Designing a minibinder against a mycobacterial antibiotic biosynthesis monooxygenase

A tryptophan, the very last residue of the target's chain, lay at one edge of this binding site. The rest of the site, on an antibiotic biosynthesis monooxygenase from Mycobacteriaceae, consisted mostly of strands and loops bearing aromatic and acidic side chains. The binder was a 70-residue, three-helix miniprotein. All structures and binding effects described here were computed, not measured.

Target sequence: MQGGATGQTVAMMVIMNAFVSVYVDWAATEHDVRAAIATLPKPVGVSLVAVAATSDTFGCRTAVDLIGSFDEARQGRHIARHYATQLSAALGLPAFALSDLILADNSEW

Starting binder: SLKLYNQKKQLRSLIATGMLLMYKNASQEDKDKVSQQFFDTYQKFKSGEISFEEAKKQMEDIVREIIASQ

At the start, the binder's first helix lay across the target's strands, its second reached the target's C-terminal stretch, and its third met the loop carrying the target's Phe58. Each variant was made from the best design so far, called the working design, and compared with it.

1. Asp32Glu was predicted to be about equivalent to the starting design. In the binder's second helix, Asp32 had no steady contact, and the longer glutamate only grazed the target's Ser107. The swap was not kept.

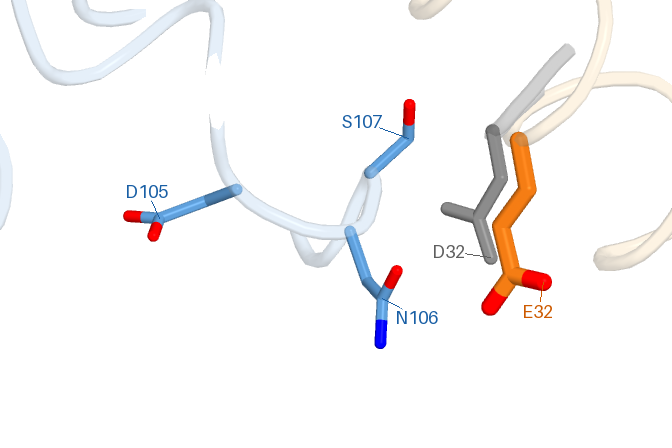
Asp32Glu near the target's Asp105, Asn106 and Ser107, with the old side chain gray, the new one orange and target residues blue. In every panel, a dashed line is a polar contact in that particular model; the discussion ignores those that don't recur across predictions.

2. The predicted effect of Phe39Trp on affinity was beneficial. From the second helix, phenylalanine had touched the target's Leu103, whereas tryptophan lay along the stretch from Asp100 to Leu103. The larger ring probably buried more of this largely nonpolar segment. This variant became the working design.

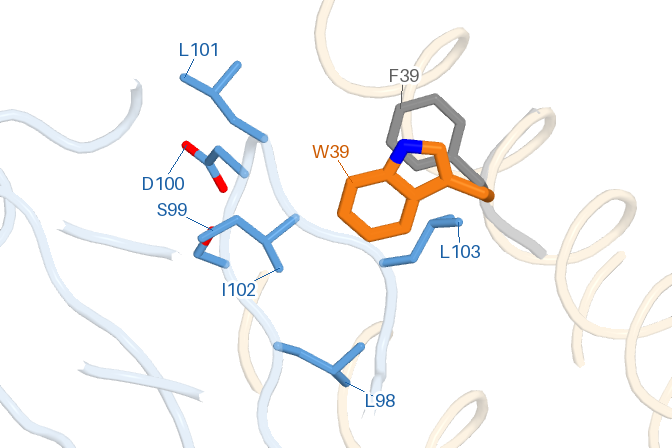
Phe39Trp beside the target's Asp100, Leu101, Ile102 and Leu103.

3. With Leu20Lys and Tyr42Gly together, affinity probably sank far below the working design's. In the first helix, lysine kept leucine's contact with the target's Phe96 but traded Pro94 for Leu101. In the second, glycine gave up tyrosine's hydrogen bond and packing with the target's Asp100, and the binder shifted. A charge on a nonpolar patch or the missing ring could each have been costly; both swaps were dropped.

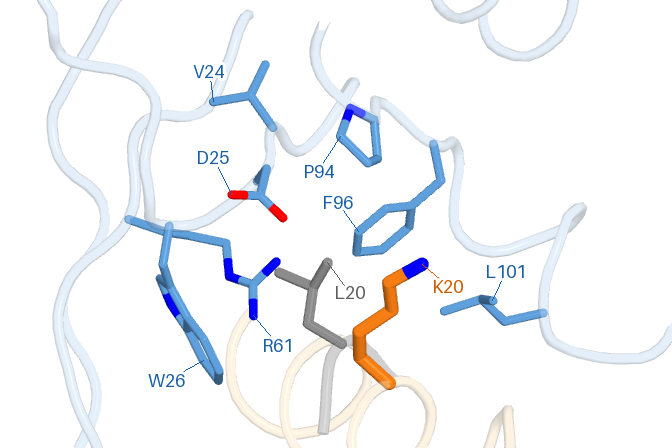
Leu20Lys with the target's Trp26, Pro94, Phe96 and Leu101.

4. Ser1Phe seemed to hurt predicted binding and was discarded. The binder's N-terminal serine had brushed the target's Ile15, while phenylalanine found no steady partner. Packing between the binder's Tyr5 and the target's Ala11 was among the losses elsewhere, but the contacts offered no clear explanation.

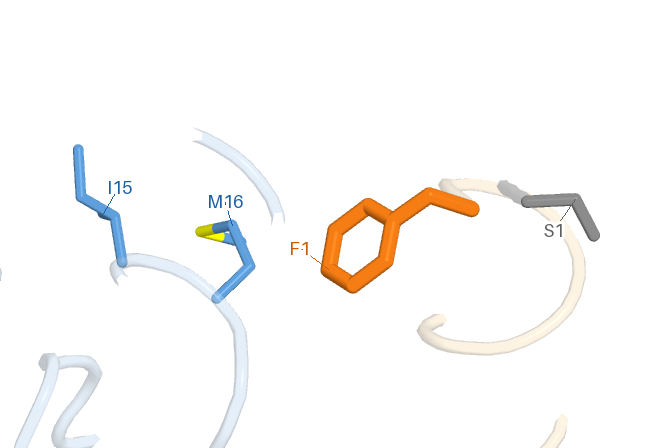
Ser1Phe near the target's Ile15 and Met16.

5. Trp39Tyr came out weaker than the working design in the prediction. Tyrosine, like the original phenylalanine, packed only against the target's Leu103, giving up Asp100, Leu101 and Ile102. Together these results suggested that a single ring was too small here, and tryptophan stayed.

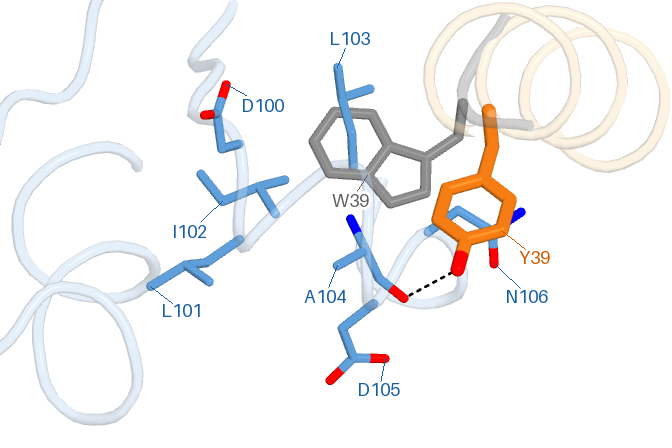
Trp39Tyr alongside the target's Asp100 through Asn106.

6. No real effect on affinity was expected from Met22Ile. The methionine, in the first helix, had only skimmed the target's Trp109, and isoleucine made no lasting contact. Little seemed to be at stake, and the working design stood.

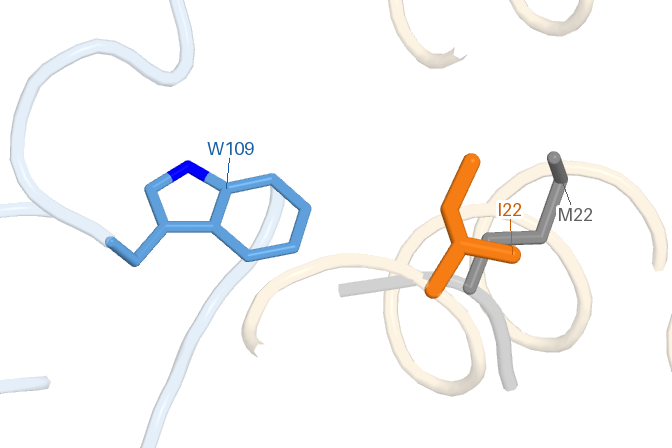
Met22Ile near the target's Trp109.

7. The Leu20Met variant's affinity probably stayed level with the working design's. The flexible methionine kept the target's Phe96, left Pro94, and reached Arg61 and the stretch from Tyr23 to Trp26. Contacts came and went elsewhere too, so touching more residues brought no predicted gain. Leucine was retained.

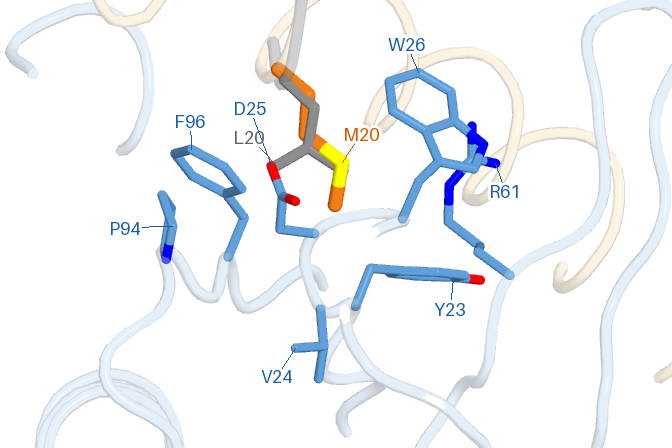
Leu20Met among the target's Tyr23, Trp26, Arg61, Pro94 and Phe96.

8. Met19Lys appeared to hurt binding in the model and was set aside. This first-helix methionine had rested on the target's Trp109; lysine touched it too, along with Phe96 and Leu98. Bringing a charged amine among these hydrophobic side chains, with no salt bridge to compensate, plausibly cost more than the extra packing returned.

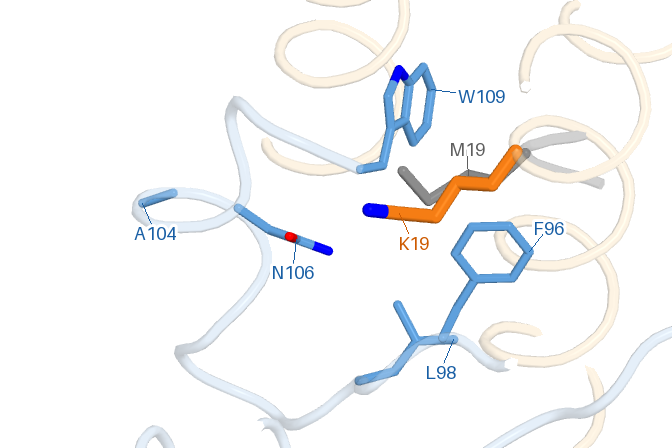
Met19Lys with the target's Phe96, Leu98 and Trp109.

9. Arg12Gln with Leu20Val was computed to be equivalent to the working design. In the first helix, glutamine gave up arginine's salt bridge to the target's Asp100 and hydrogen bonds to Ser21 and the Leu98 backbone, but formed a hydrogen bond to the target's Tyr23. Valine kept the target's Phe96 and exchanged Pro94 for Asp25 and Trp26. The swaps may have been individually neutral or may have offset each other; neither was carried forward.

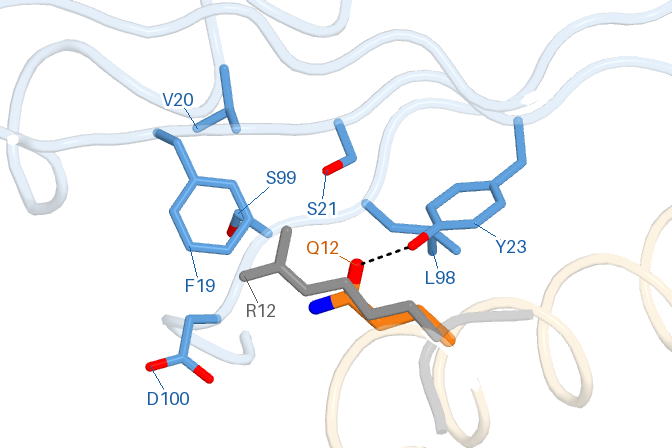
Arg12Gln with the target's Ser21, Tyr23, Leu98 and Asp100.

10. The modelled effect of Tyr5Asn with Met19Leu was strongly detrimental. Early in the first helix, tyrosine had packed on the target's Val10, Ala11, Val14 and Phe19 and formed a hydrogen bond to Asp65; the small, polar asparagine kept only Phe19. Leucine held on to the target's Trp109 and added Phe96. Losing the aromatic ring was a plausible cause, but leucine could have shared the blame, and both were rejected.

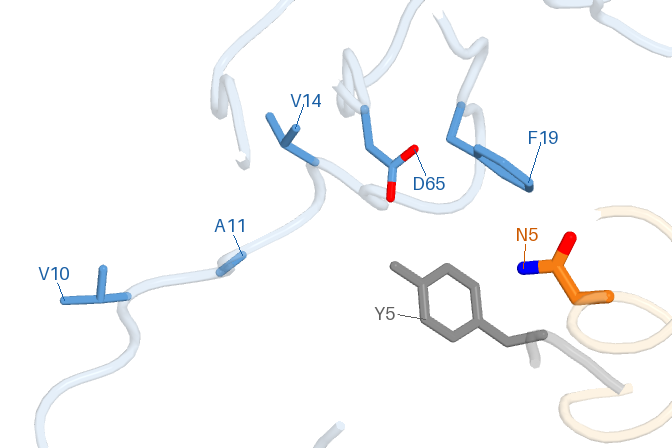
Tyr5Asn with the target's Val10, Ala11, Val14, Phe19 and Asp65.

11. Leu20Trp with Arg64Met probably lowered affinity relative to the working design. Tryptophan kept the target's Pro94 and Phe96 and added Leu101, while methionine in the third helix lay against Phe58 as arginine had. The binder shifted, and its Lys8 lost a salt bridge to the target's Asp100. The bulky ring may have forced that movement, although it was not tested alone. Neither swap was kept.

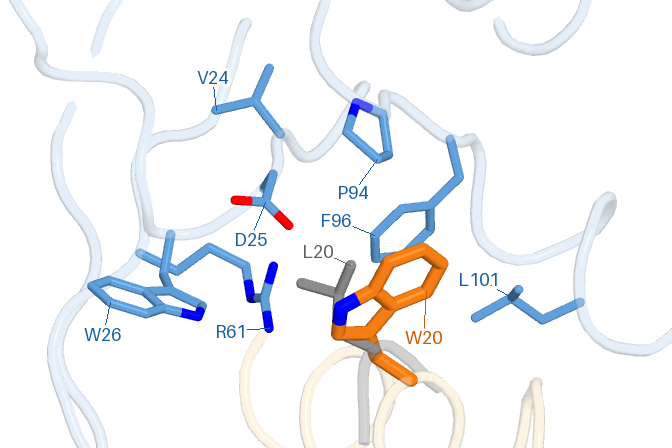
Leu20Trp with the target's Trp26, Pro94, Phe96 and Leu101.

12. Leu14Ile seemed not to matter for predicted binding, so leucine remained. In the first helix, isoleucine kept the contact with the target's Asp56 but lost Phe58. The binder's Thr17 picked up that ring, perhaps making good the loss.

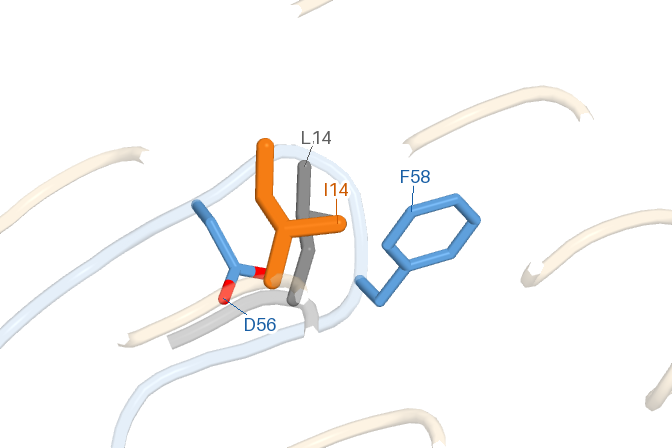
Leu14Ile beside the target's Asp56 and Phe58.

13. Arg12Asn was predicted to be stronger than the working design, and replaced it. Of arginine's extensive network, including the salt bridge to the target's Asp100, only packing on Leu98 survived. The binder shifted, and its Tyr5 lost the hydrogen bond to the target's Asp65. These losses did not explain the gain, though a shorter, neutral side chain may have let the helix settle differently.

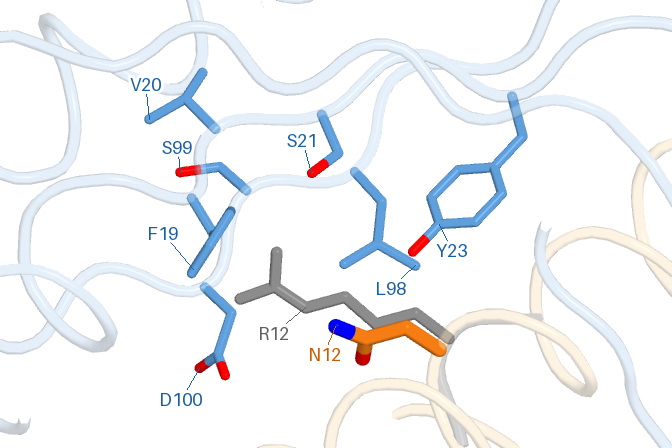
Arg12Asn with the target's Phe19, Ser21, Tyr23, Leu98 and Asp100.

14. For Lys9Leu with Ile15Val, both in the first helix, the expected effect on affinity was severely detrimental. Lysine had formed a salt bridge with the target's Asp65, whereas leucine made no steady contact. Valine kept the target's Leu98 and added Ile102, but the binder moved and its Leu20 left the target's Tyr23, Pro94 and Ala95. The missing charge pair was a likely contributor, though the swaps could not be separated. Both were dropped.

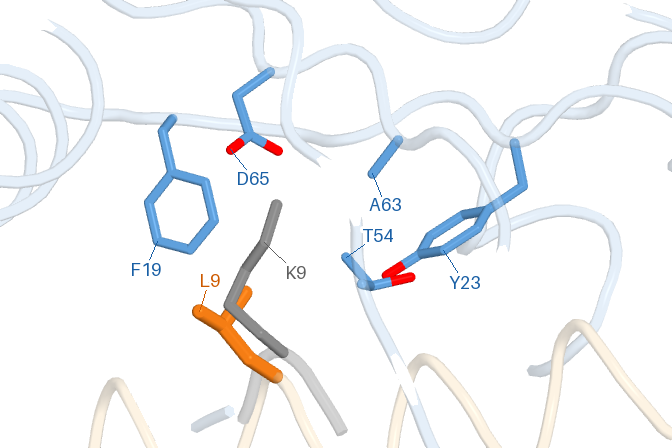
Lys9Leu near the target's Phe19, Tyr23, Thr54 and Asp65.

15. With Lys9Arg and Asn12Gln, affinity probably rose above the working design's. Arginine kept the salt bridge to the target's Asp65, packed on its Phe19, Tyr23 and Thr54, and formed a hydrogen bond to that tyrosine. Glutamine kept the target's Leu98, reached the same two rings and also hydrogen-bonded to the tyrosine. Flat guanidinium and amide groups can both lie against aromatic rings and donate hydrogen bonds, which may explain the joint gain. The pair entered the working design.

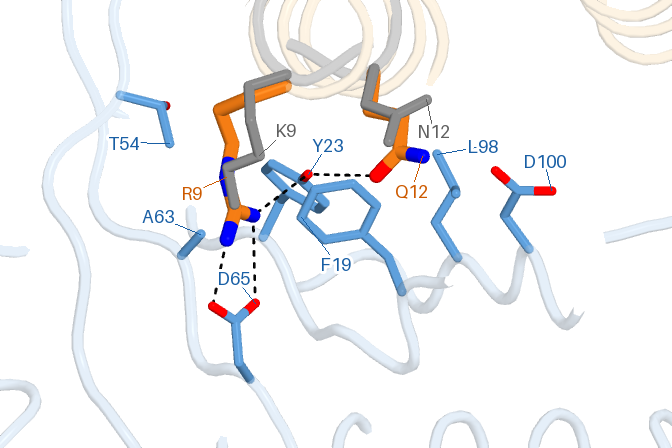
Lys9Arg and Asn12Gln with the target's Phe19, Tyr23, Thr54, Asp65 and Leu98.

16. Tyr23Phe, in the binder's first helix, appeared to make no difference to computed binding. Both rings packed against the target's Pro94, suggesting that the hydroxyl added little. The swap was not adopted.

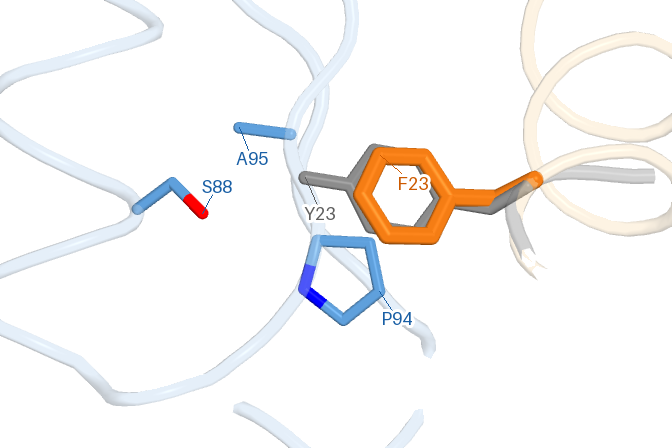
The binder's Tyr23Phe near the target's Ser88, Pro94 and Ala95.

17. Arg64Ala was modelled as equivalent to the working design, which went unchanged. Arginine had packed on the target's Phe58, and alanine hardly reached it. Other binder residues still surrounded that ring, probably making the long side chain dispensable.

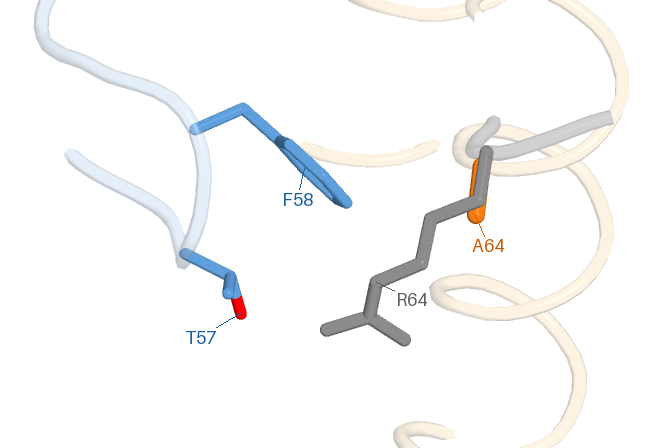
Arg64Ala beside the target's Thr57 and Phe58.

18. The predicted effect of Met19Trp was sharply detrimental, and it was discarded. Both side chains touched the target's Phe96, but elsewhere the binder's Leu21, Trp39 and Tyr42 lost packing on the target's Trp26, Ser107 and Asp100, respectively. Despite some new contacts, the rigid ring may have fitted poorly where a slender, uncharged methionine could adapt.

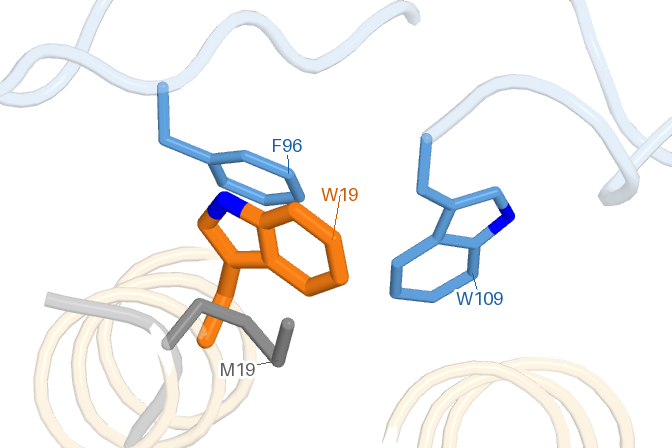
Met19Trp with the target's Phe96 and Trp109.

19. The Tyr42Ile variant's affinity probably fell far below the working design's. Tyrosine had hydrogen-bonded to the target's Asp100 and packed against it and Trp109; isoleucine touched only Leu101. As with the earlier glycine, the loss of both ring and hydroxyl was a likely cause. Tyrosine stayed.

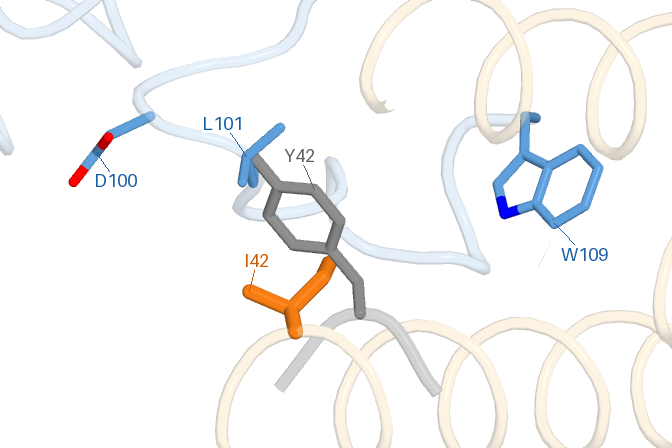
Tyr42Ile with the target's Asp100, Leu101 and Trp109.

The best design overall was variant 15, which differed from the start by Lys9Arg, Arg12Gln (by way of asparagine) and Phe39Trp. It was predicted to bind far better than the starting design, with a confidently modelled interface.

Final binder: SLKLYNQKRQLQSLIATGMLLMYKNASQEDKDKVSQQFWDTYQKFKSGEISFEEAKKQMEDIVREIIASQ

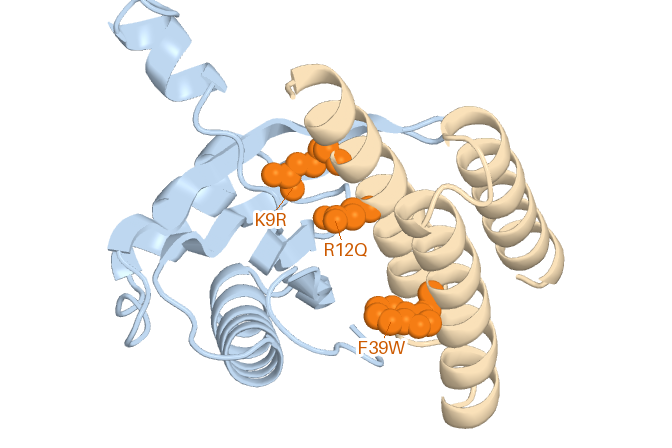
The whole final complex, with the target pale blue, the binder pale orange and side chains that differ from the start as orange spheres.

For this target, the predictions favored a first helix with a positive side chain at binder position 9, facing the target's Asp65, and a neutral amide at 12. Arginine and glutamine did best as a pair, sharing the target's Phe19 and Tyr23. Further along, they favored methionine at 19 and a medium-sized hydrophobic residue at 20, against the target's Phe96. Tyrosine at 5 looked worth keeping, although it was never changed alone. The binder's Ser13 and Thr17 hydrogen-bonded to the target's Asp56 but went untested.

In the second helix, the predictions favored tyrosine at 42, bonding to the target's Asp100, and tryptophan at 39, which finally lay along the target's tail from Asn106 to Trp109. Binder positions 14, 22, 23, 32 and 64 tolerated the swaps tried. The changes to avoid were lysine or tryptophan at 19, a smaller ring at 39, loss of the tyrosine at 42 and phenylalanine at 1. On the weaker evidence of paired swaps, the predictions also argued against charge or great bulk at 20 and against removing the charge at 9.